# Side-chain preferences of a minibinder against a YraN family protein

The surface covered by the binder comprises one largely nonpolar helix face, an adjacent strand and several loops of a YraN family protein from Gluconacetobacter sacchari. The target sequence may represent a single domain of that protein, and the minibinder is 92 residues long.

Target: MAWLRQNGWTILEHRARTRWGEIDLVARRDDLLAFCEIKSRPSYGEAAECLTPCQMRRLANAAVALCAAHPDWLCGQMRFDVLLVVADGSVHHIADAFRPEM

Starting binder: DKQSDAVLDLFFFVQKLPNLPEGEKRKYFEKYKEKMEEAIKYLNVKDAEELLRIYSYVKKKSKSPLLKKQIQYMIKKLEKQLEKAKKNPENQ

Backbone model:
Amino acid sequence: MAWLRQNGWTILEHRARTRWGEIDLVARRDDLLAFCEIKSRPSYGEAAECLTPCQMRRLANAAVALCAAHPDWLCGQMRFDVLLVVADGSVHHIADAFRPEM
Amino acid sequence: DKQSDAVLDLFFFVQKLPNLPEGEKRKYFEKYKEKMEEAIKYLNVKDAEELLRIYSYVKKKSKSPLLKKQIQYMIKKLEKQLEKAKKNPENQ
Repeated sequence: MAWLRQNGWTILEHRARTRWGEIDLVARRDDLLAFCEIKSRPSYGEAAECLTPCQMRRLANAAVALCAAHPDWLCGQMRFDVLLVVADGSVHHIADAFRPEM
Repeated sequence: DKQSDAVLDLFFFVQKLPNLPEGEKRKYFEKYKEKMEEAIKYLNVKDAEELLRIYSYVKKKSKSPLLKKQIQYMIKKLEKQLEKAKKNPENQ
């Protein structure tokens, strides 16, 4: 969470509960709303940080429920991101980890 | 499953359309309008209610008459599906 604030993000909610489960972080920066999953790893591995199709569907449905409950969160862009926390303490922000073919 | 995919498609549609240049909105809407209408048919009551809240908010905030008209078209389809789903317990 501190890393996101240091990089200009406003945290709207952490561990946001929905009928589809929890979203780890909901954050906004400028005109961008991001739904983030946090993953912990011993070391950084670029290919290993893709969301599975099941995770993507869950995350998207949870985002719909949150935006229906918090319409004021909506802004110009929406994104699904991964924050990778490595054992050495570094944080890697994988922006736009999921996007439908539209 | 098809319901989850429909929710995803309709959500991204209402996010992308407003952010396109005005000259691009018409082409994008016409390109995906039928796919979105088909997706709406898979919505249960709760999904339709949630998407209606989102679509209504986007319409309310928009300053684009074209976008308001496009979103209102989708709202009418969502409202019809909501009423249809309420009459059919299978679409809870």

Binder helix 1 runs from target Arg57, past Ala60 and Val64, to Met78, Phe80 and the chain end at Met102. Binder helix 2 also reaches target Met102, while helix 3 covers the target's Ala65–Leu74 stretch and pairs with its Arg19. All structures and binding effects described here are computed predictions that experiments would have to confirm. Each variant is compared with the baseline, meaning the best design up to that point.

## The central face and its borders

Q15R alters binder Gln15, which lies against target Met78 from helix 1. The variant scores far below the baseline. No reliable bound arrangement emerges, so its contacts cannot be described. A longer, positively charged side chain may be hard to accommodate beside the methionine and the neighbouring loop.

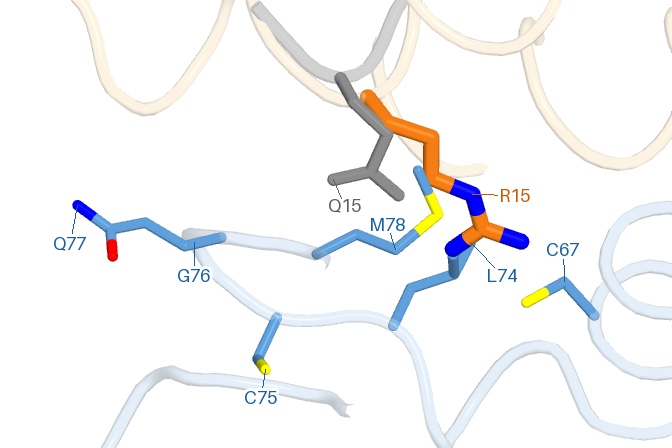
Q15R laid onto the baseline pose near target Cys67 and Leu74–Met78, with the old side chain in gray, the new one in orange and target residues in blue. Dashes in these pictures mark polar contacts in a single prediction; some don't hold up in repeat predictions, and the text doesn't count them.

L8F enlarges binder Leu8, a helix 1 residue touching target Ala60 and Phe98. The mutation is predicted to be tolerated, with no clear gain. The phenylalanine keeps both partners and also reaches target Phe80 and Pro100. This nonpolar patch apparently has room for a ring, although leucine serves about equally well. The starting design remains the baseline.

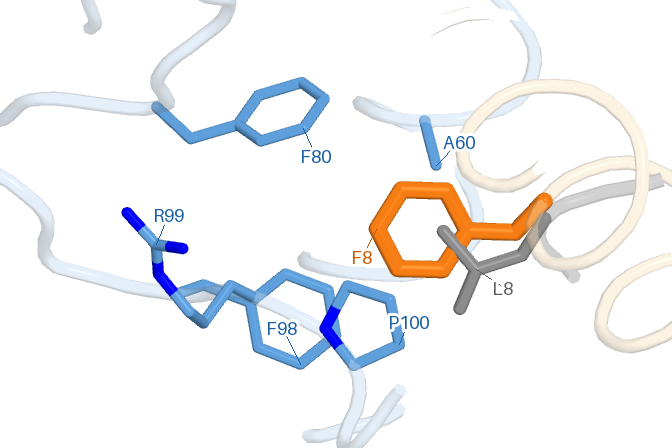
L8F with target Ala60, Phe80, Phe98, Arg99 and Pro100.

On binder helix 2, Y32W replaces a tyrosine that rests on target Met102. Predicted binding is essentially unchanged. Tryptophan occupies the same methionine surface, suggesting that either aromatic ring suits it. A few contacts elsewhere disappear without evident cost, including the salt bridge from binder Asp5 to target Arg57. Tyr32 stays.

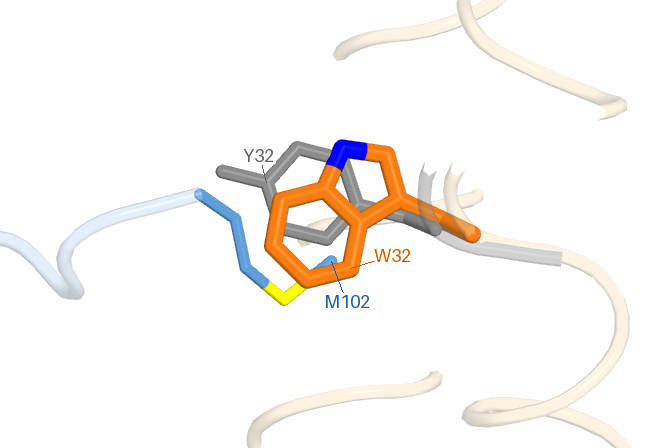
Y32W beside target Met102.

L51Q puts a polar amide in place of binder Leu51, which meets target Val64 from helix 3. The variant ranks level with the baseline and is not adopted. Glutamine only grazes the valine, so close nonpolar contact from this position appears dispensable.

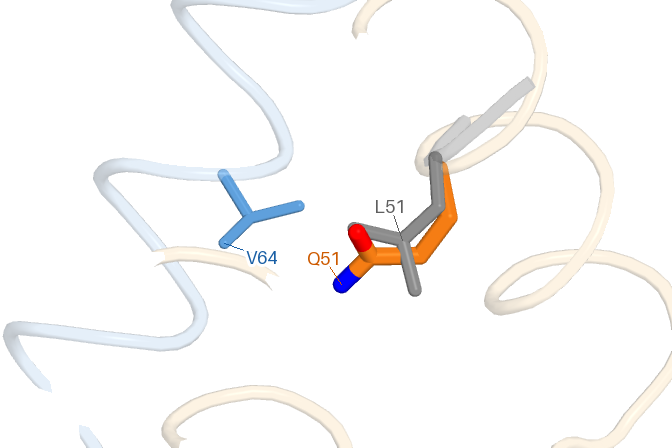
L51Q beside target Val64.

F11Y adds a hydroxyl to binder Phe11, whose ring extends from helix 1 to target Ala63, Val64, Cys67 and Met78. Predicted binding is weaker, and phenylalanine is retained. The tyrosine exchanges Ala63 for target Leu74, while binder Gln15 loses its contact with target Met78. A hydroxyl is costly to bury without a hydrogen-bond partner, and it may displace the ring within this nonpolar site.

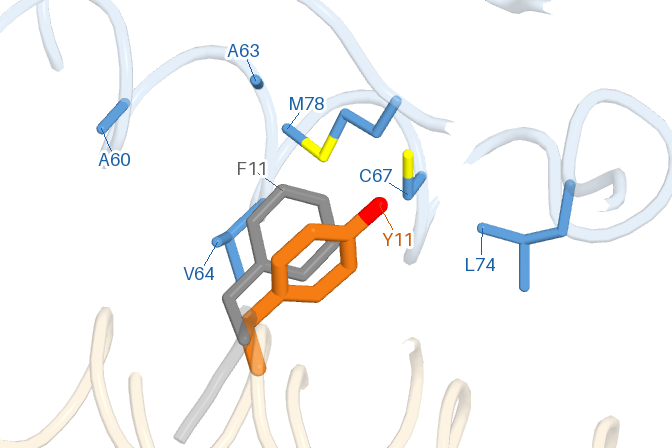
F11Y among target Ala60, Ala63, Val64, Cys67, Leu74 and Met78.

E50V affects binder Glu50 in helix 3, which forms a salt bridge with target Arg19 and lies over target Ala65 and Ala68. This variant ranks lower than the baseline. Valine touches target Val64 and Ala68 but cannot pair with the arginine, and several helix 1 contacts rearrange. Glutamate probably fits because its methylene groups cover the small alanines while its carboxylate reaches the positive charge.

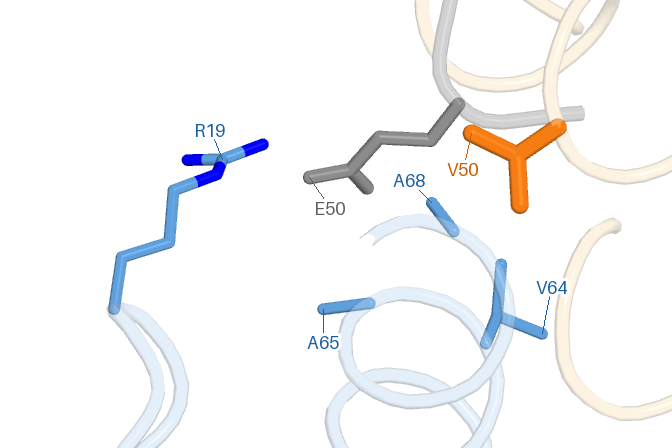
E50V with target Arg19, Val64, Ala65 and Ala68.

Q15K returns to binder Gln15 and its contact with target Met78. The mutation is predicted to be severely damaging. As with arginine, the binder has no dependable modelled position on the target. The shared result suggests that this site disfavors long cationic side chains, although charge and length cannot be separated here. Glutamine is kept.

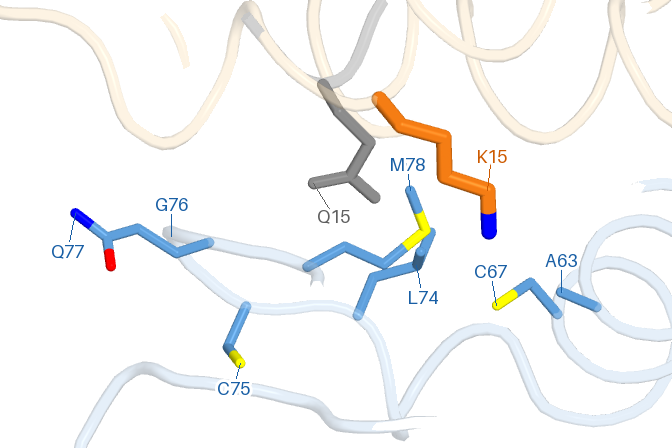
Q15K laid onto the baseline pose near target Ala63, Cys67 and Leu74–Met78.

## Around the target's C-terminal segment

Y28V shortens binder Tyr28, a helix 2 residue that only brushes target Met102. The variant scores about the same as the baseline, which stands. Valine makes no lasting contact with the target, and small gains and losses occur elsewhere. The tyrosine ring is probably too peripheral to contribute much.

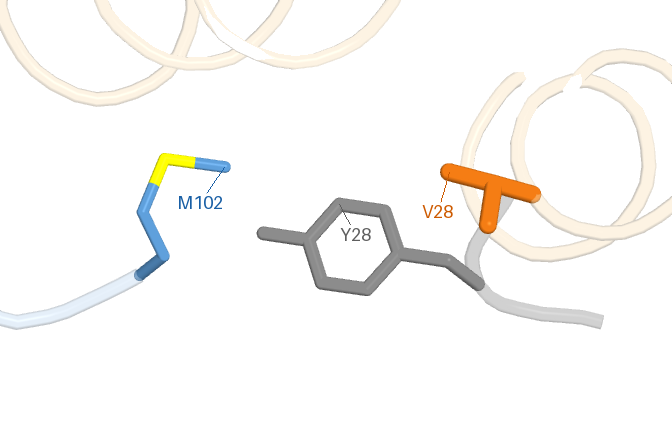
Y28V near target Met102.

F12D places a carboxylate at binder Phe12, where helix 1 meets target Met78, Phe80, Phe98 and Pro100. Predicted binding is greatly reduced. The aspartate loses all four partners and merely skims target Met102. The binder also shifts, giving up contacts with target Arg57 and Asn61. Phe12, which is retained, likely acts as a hydrophobic anchor: a short, charged side chain can neither fill its space nor shed its water cheaply.

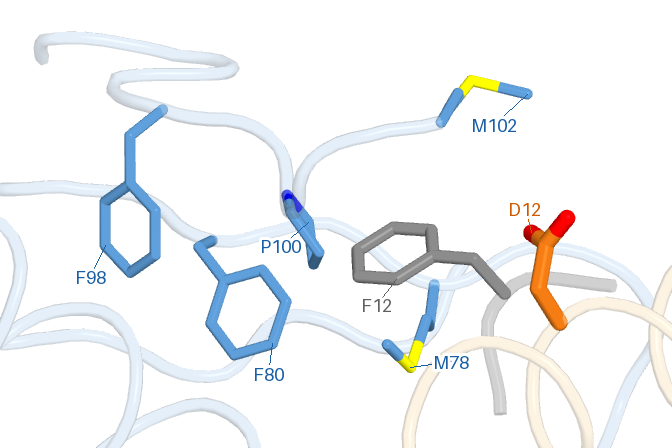
F12D with target Met78, Phe80, Phe98, Pro100 and Met102.

## Helix 3 and the binder's tail

K46I changes binder Lys46, which lies against target Arg19 from helix 3. Predicted binding is improved, and this variant becomes the baseline. Isoleucine keeps the contact with the arginine. Removing a positive charge beside it plausibly relieves repulsion and complements the nearby salt bridges from binder Asp47 and Glu50.

More distant changes may also contribute. Binder Ser4 gains hydrogen bonds to target Arg57 and Asn61, and binder Leu8 now touches that asparagine. A few other contacts loosen, including that between binder Leu51 and target Val64.

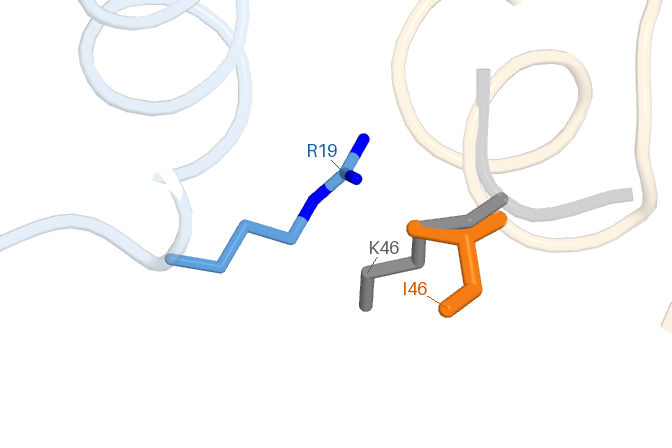
K46I beside target Arg19.

L51V, made with Ile46 in place, shortens binder Leu51, which now only grazes target Val64. The variant scores below the baseline, so leucine stays. Valine makes similarly marginal contact, and the local packing does not explain the result. The new hydrogen bonds from binder Ser4 are lost, however. Since glutamine was tolerated here on the earlier baseline, one possibility is that valine's β-branching suits the helix less well than either longer residue.

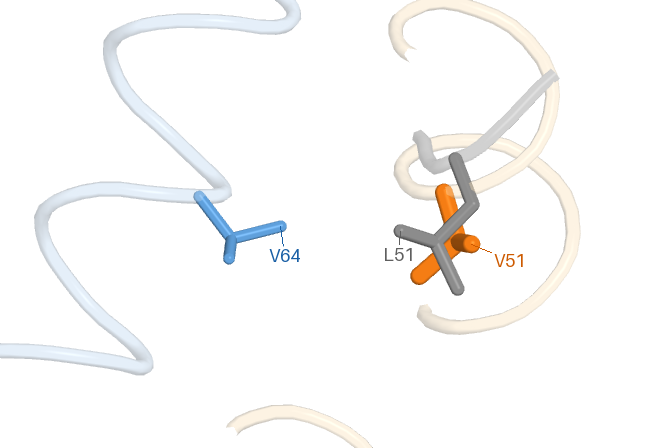
L51V beside target Val64.

N91L changes binder Asn91, in the C-terminal loop, which has no persistent contact with the target. The mutation is predicted to be advantageous and joins K46I in the baseline. Leucine also stays clear of the target, so direct contacts do not account for the gain. An indirect effect on the binder's own conformation is possible but unestablished.

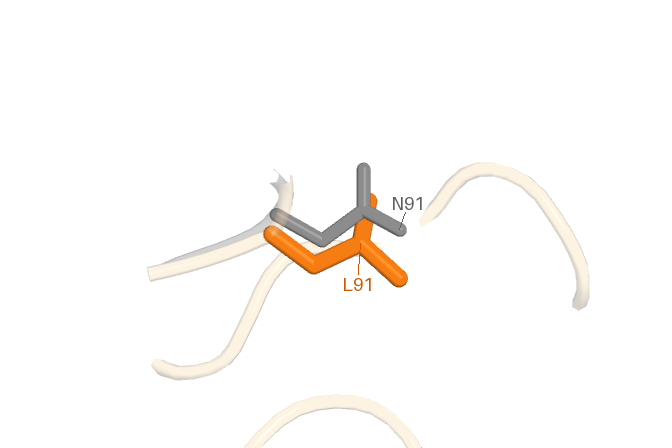
N91L, with no target residue close enough to be drawn.

E90K reverses the charge of neighbouring binder Glu90, likewise without a steady target partner. Predicted binding shows no appreciable change, and the mutation is not carried forward. Lysine finds no partner either, consistent with charge mattering little at this position away from the interface.

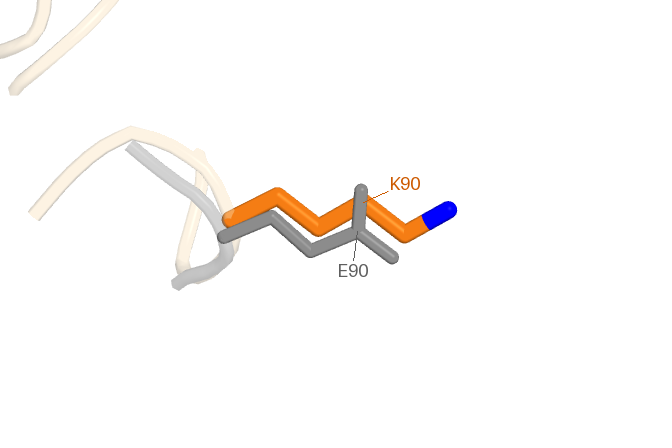
E90K, with no target residue near enough to appear.

## Helix 1 at target Ala60 and Met102

L8H introduces an imidazole at binder Leu8, which in the current baseline touches target Ala60 and Asn61. Predicted binding is reduced, and Leu8 is kept. Histidine retains only the alanine contact. Two baseline hydrogen bonds also disappear, from binder Ser4 to target Arg57 and from binder Gln15 to the backbone of target Gly76. Because phenylalanine was tolerated earlier, polarity is a likelier cause than the presence of a ring.

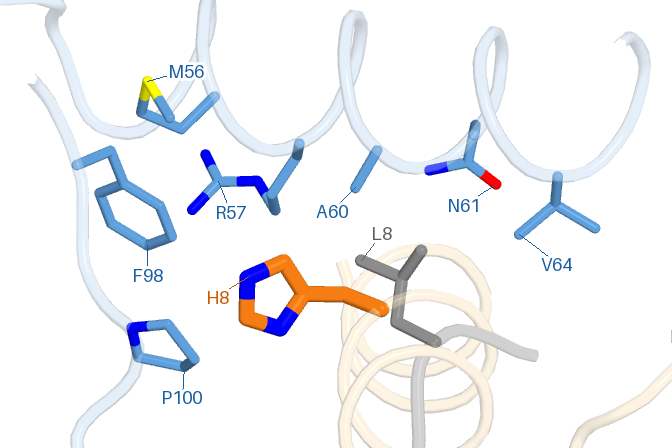
L8H with target Met56, Arg57, Ala60, Asn61, Val64, Phe98 and Pro100.

F13R substitutes a charged residue for binder Phe13, one of several side chains surrounding target Met102. The variant ranks alongside the baseline without displacing it. Arginine makes only glancing contact with the methionine, and binder Tyr32 loses its contact there too. Position 13 probably lies near enough to the rim for a charged group to remain in water.

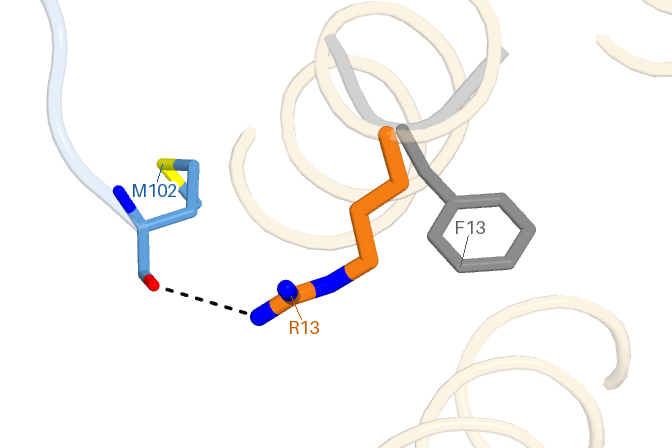
F13R beside target Met102.

F13I gives the same binder position a smaller aliphatic group in place of the ring touching target Met102. It too is predicted to be tolerated without benefit, and Phe13 remains. Isoleucine preserves the methionine contact, although binder Met36 loses its own. Together, the two substitutions suggest that this position needs neither an aromatic ring nor close packing.

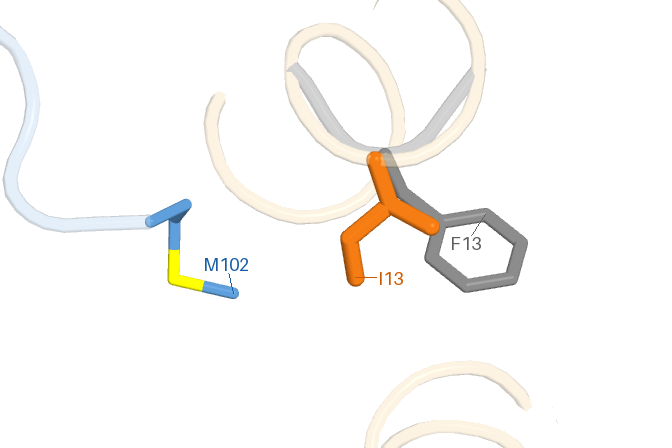
F13I beside target Met102.

## The resulting design

The best design carries K46I and N91L. It ranks far higher than the starting binder, and its interface is predicted with confidence.

Final binder: DKQSDAVLDLFFFVQKLPNLPEGEKRKYFEKYKEKMEEAIKYLNVIDAEELLRIYSYVKKKSKSPLLKKQIQYMIKKLEKQLEKAKKNPELQ

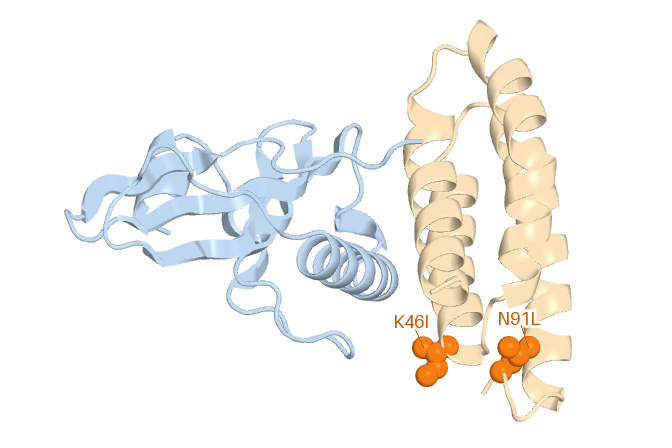
The final complex, with the target in pale blue, the binder in pale orange and the side chains that differ from the start as orange spheres.

## What the target favors

The predictions favor a nonpolar core on binder helix 1. Phe12 covers target Phe80 and Pro100, while Phe11 meets target Ala63, Val64, Cys67 and Met78. Aspartate at position 12 and even an added hydroxyl at position 11 are disfavored. Binder position 8, over target Ala60, accepts leucine or phenylalanine but fares worse with histidine. At position 15, neutral glutamine touches target Met78 and hydrogen-bonds to the backbone of target Gly76, whereas arginine and lysine are strongly disfavored.

Around target Arg19, the predictions favor acidic partners, particularly binder Glu50, and isoleucine over lysine at binder position 46. Binder Asp47 also pairs with this arginine, and Ser4 and Asp5 engage target Arg57, but these three positions are untested by mutation.

Binder positions 13, 28, 32 and 90 accept the substitutions examined. Position 51 tolerates glutamine, but valine is best avoided there. Leucine is favored over asparagine at binder position 91, although no target contact explains that preference.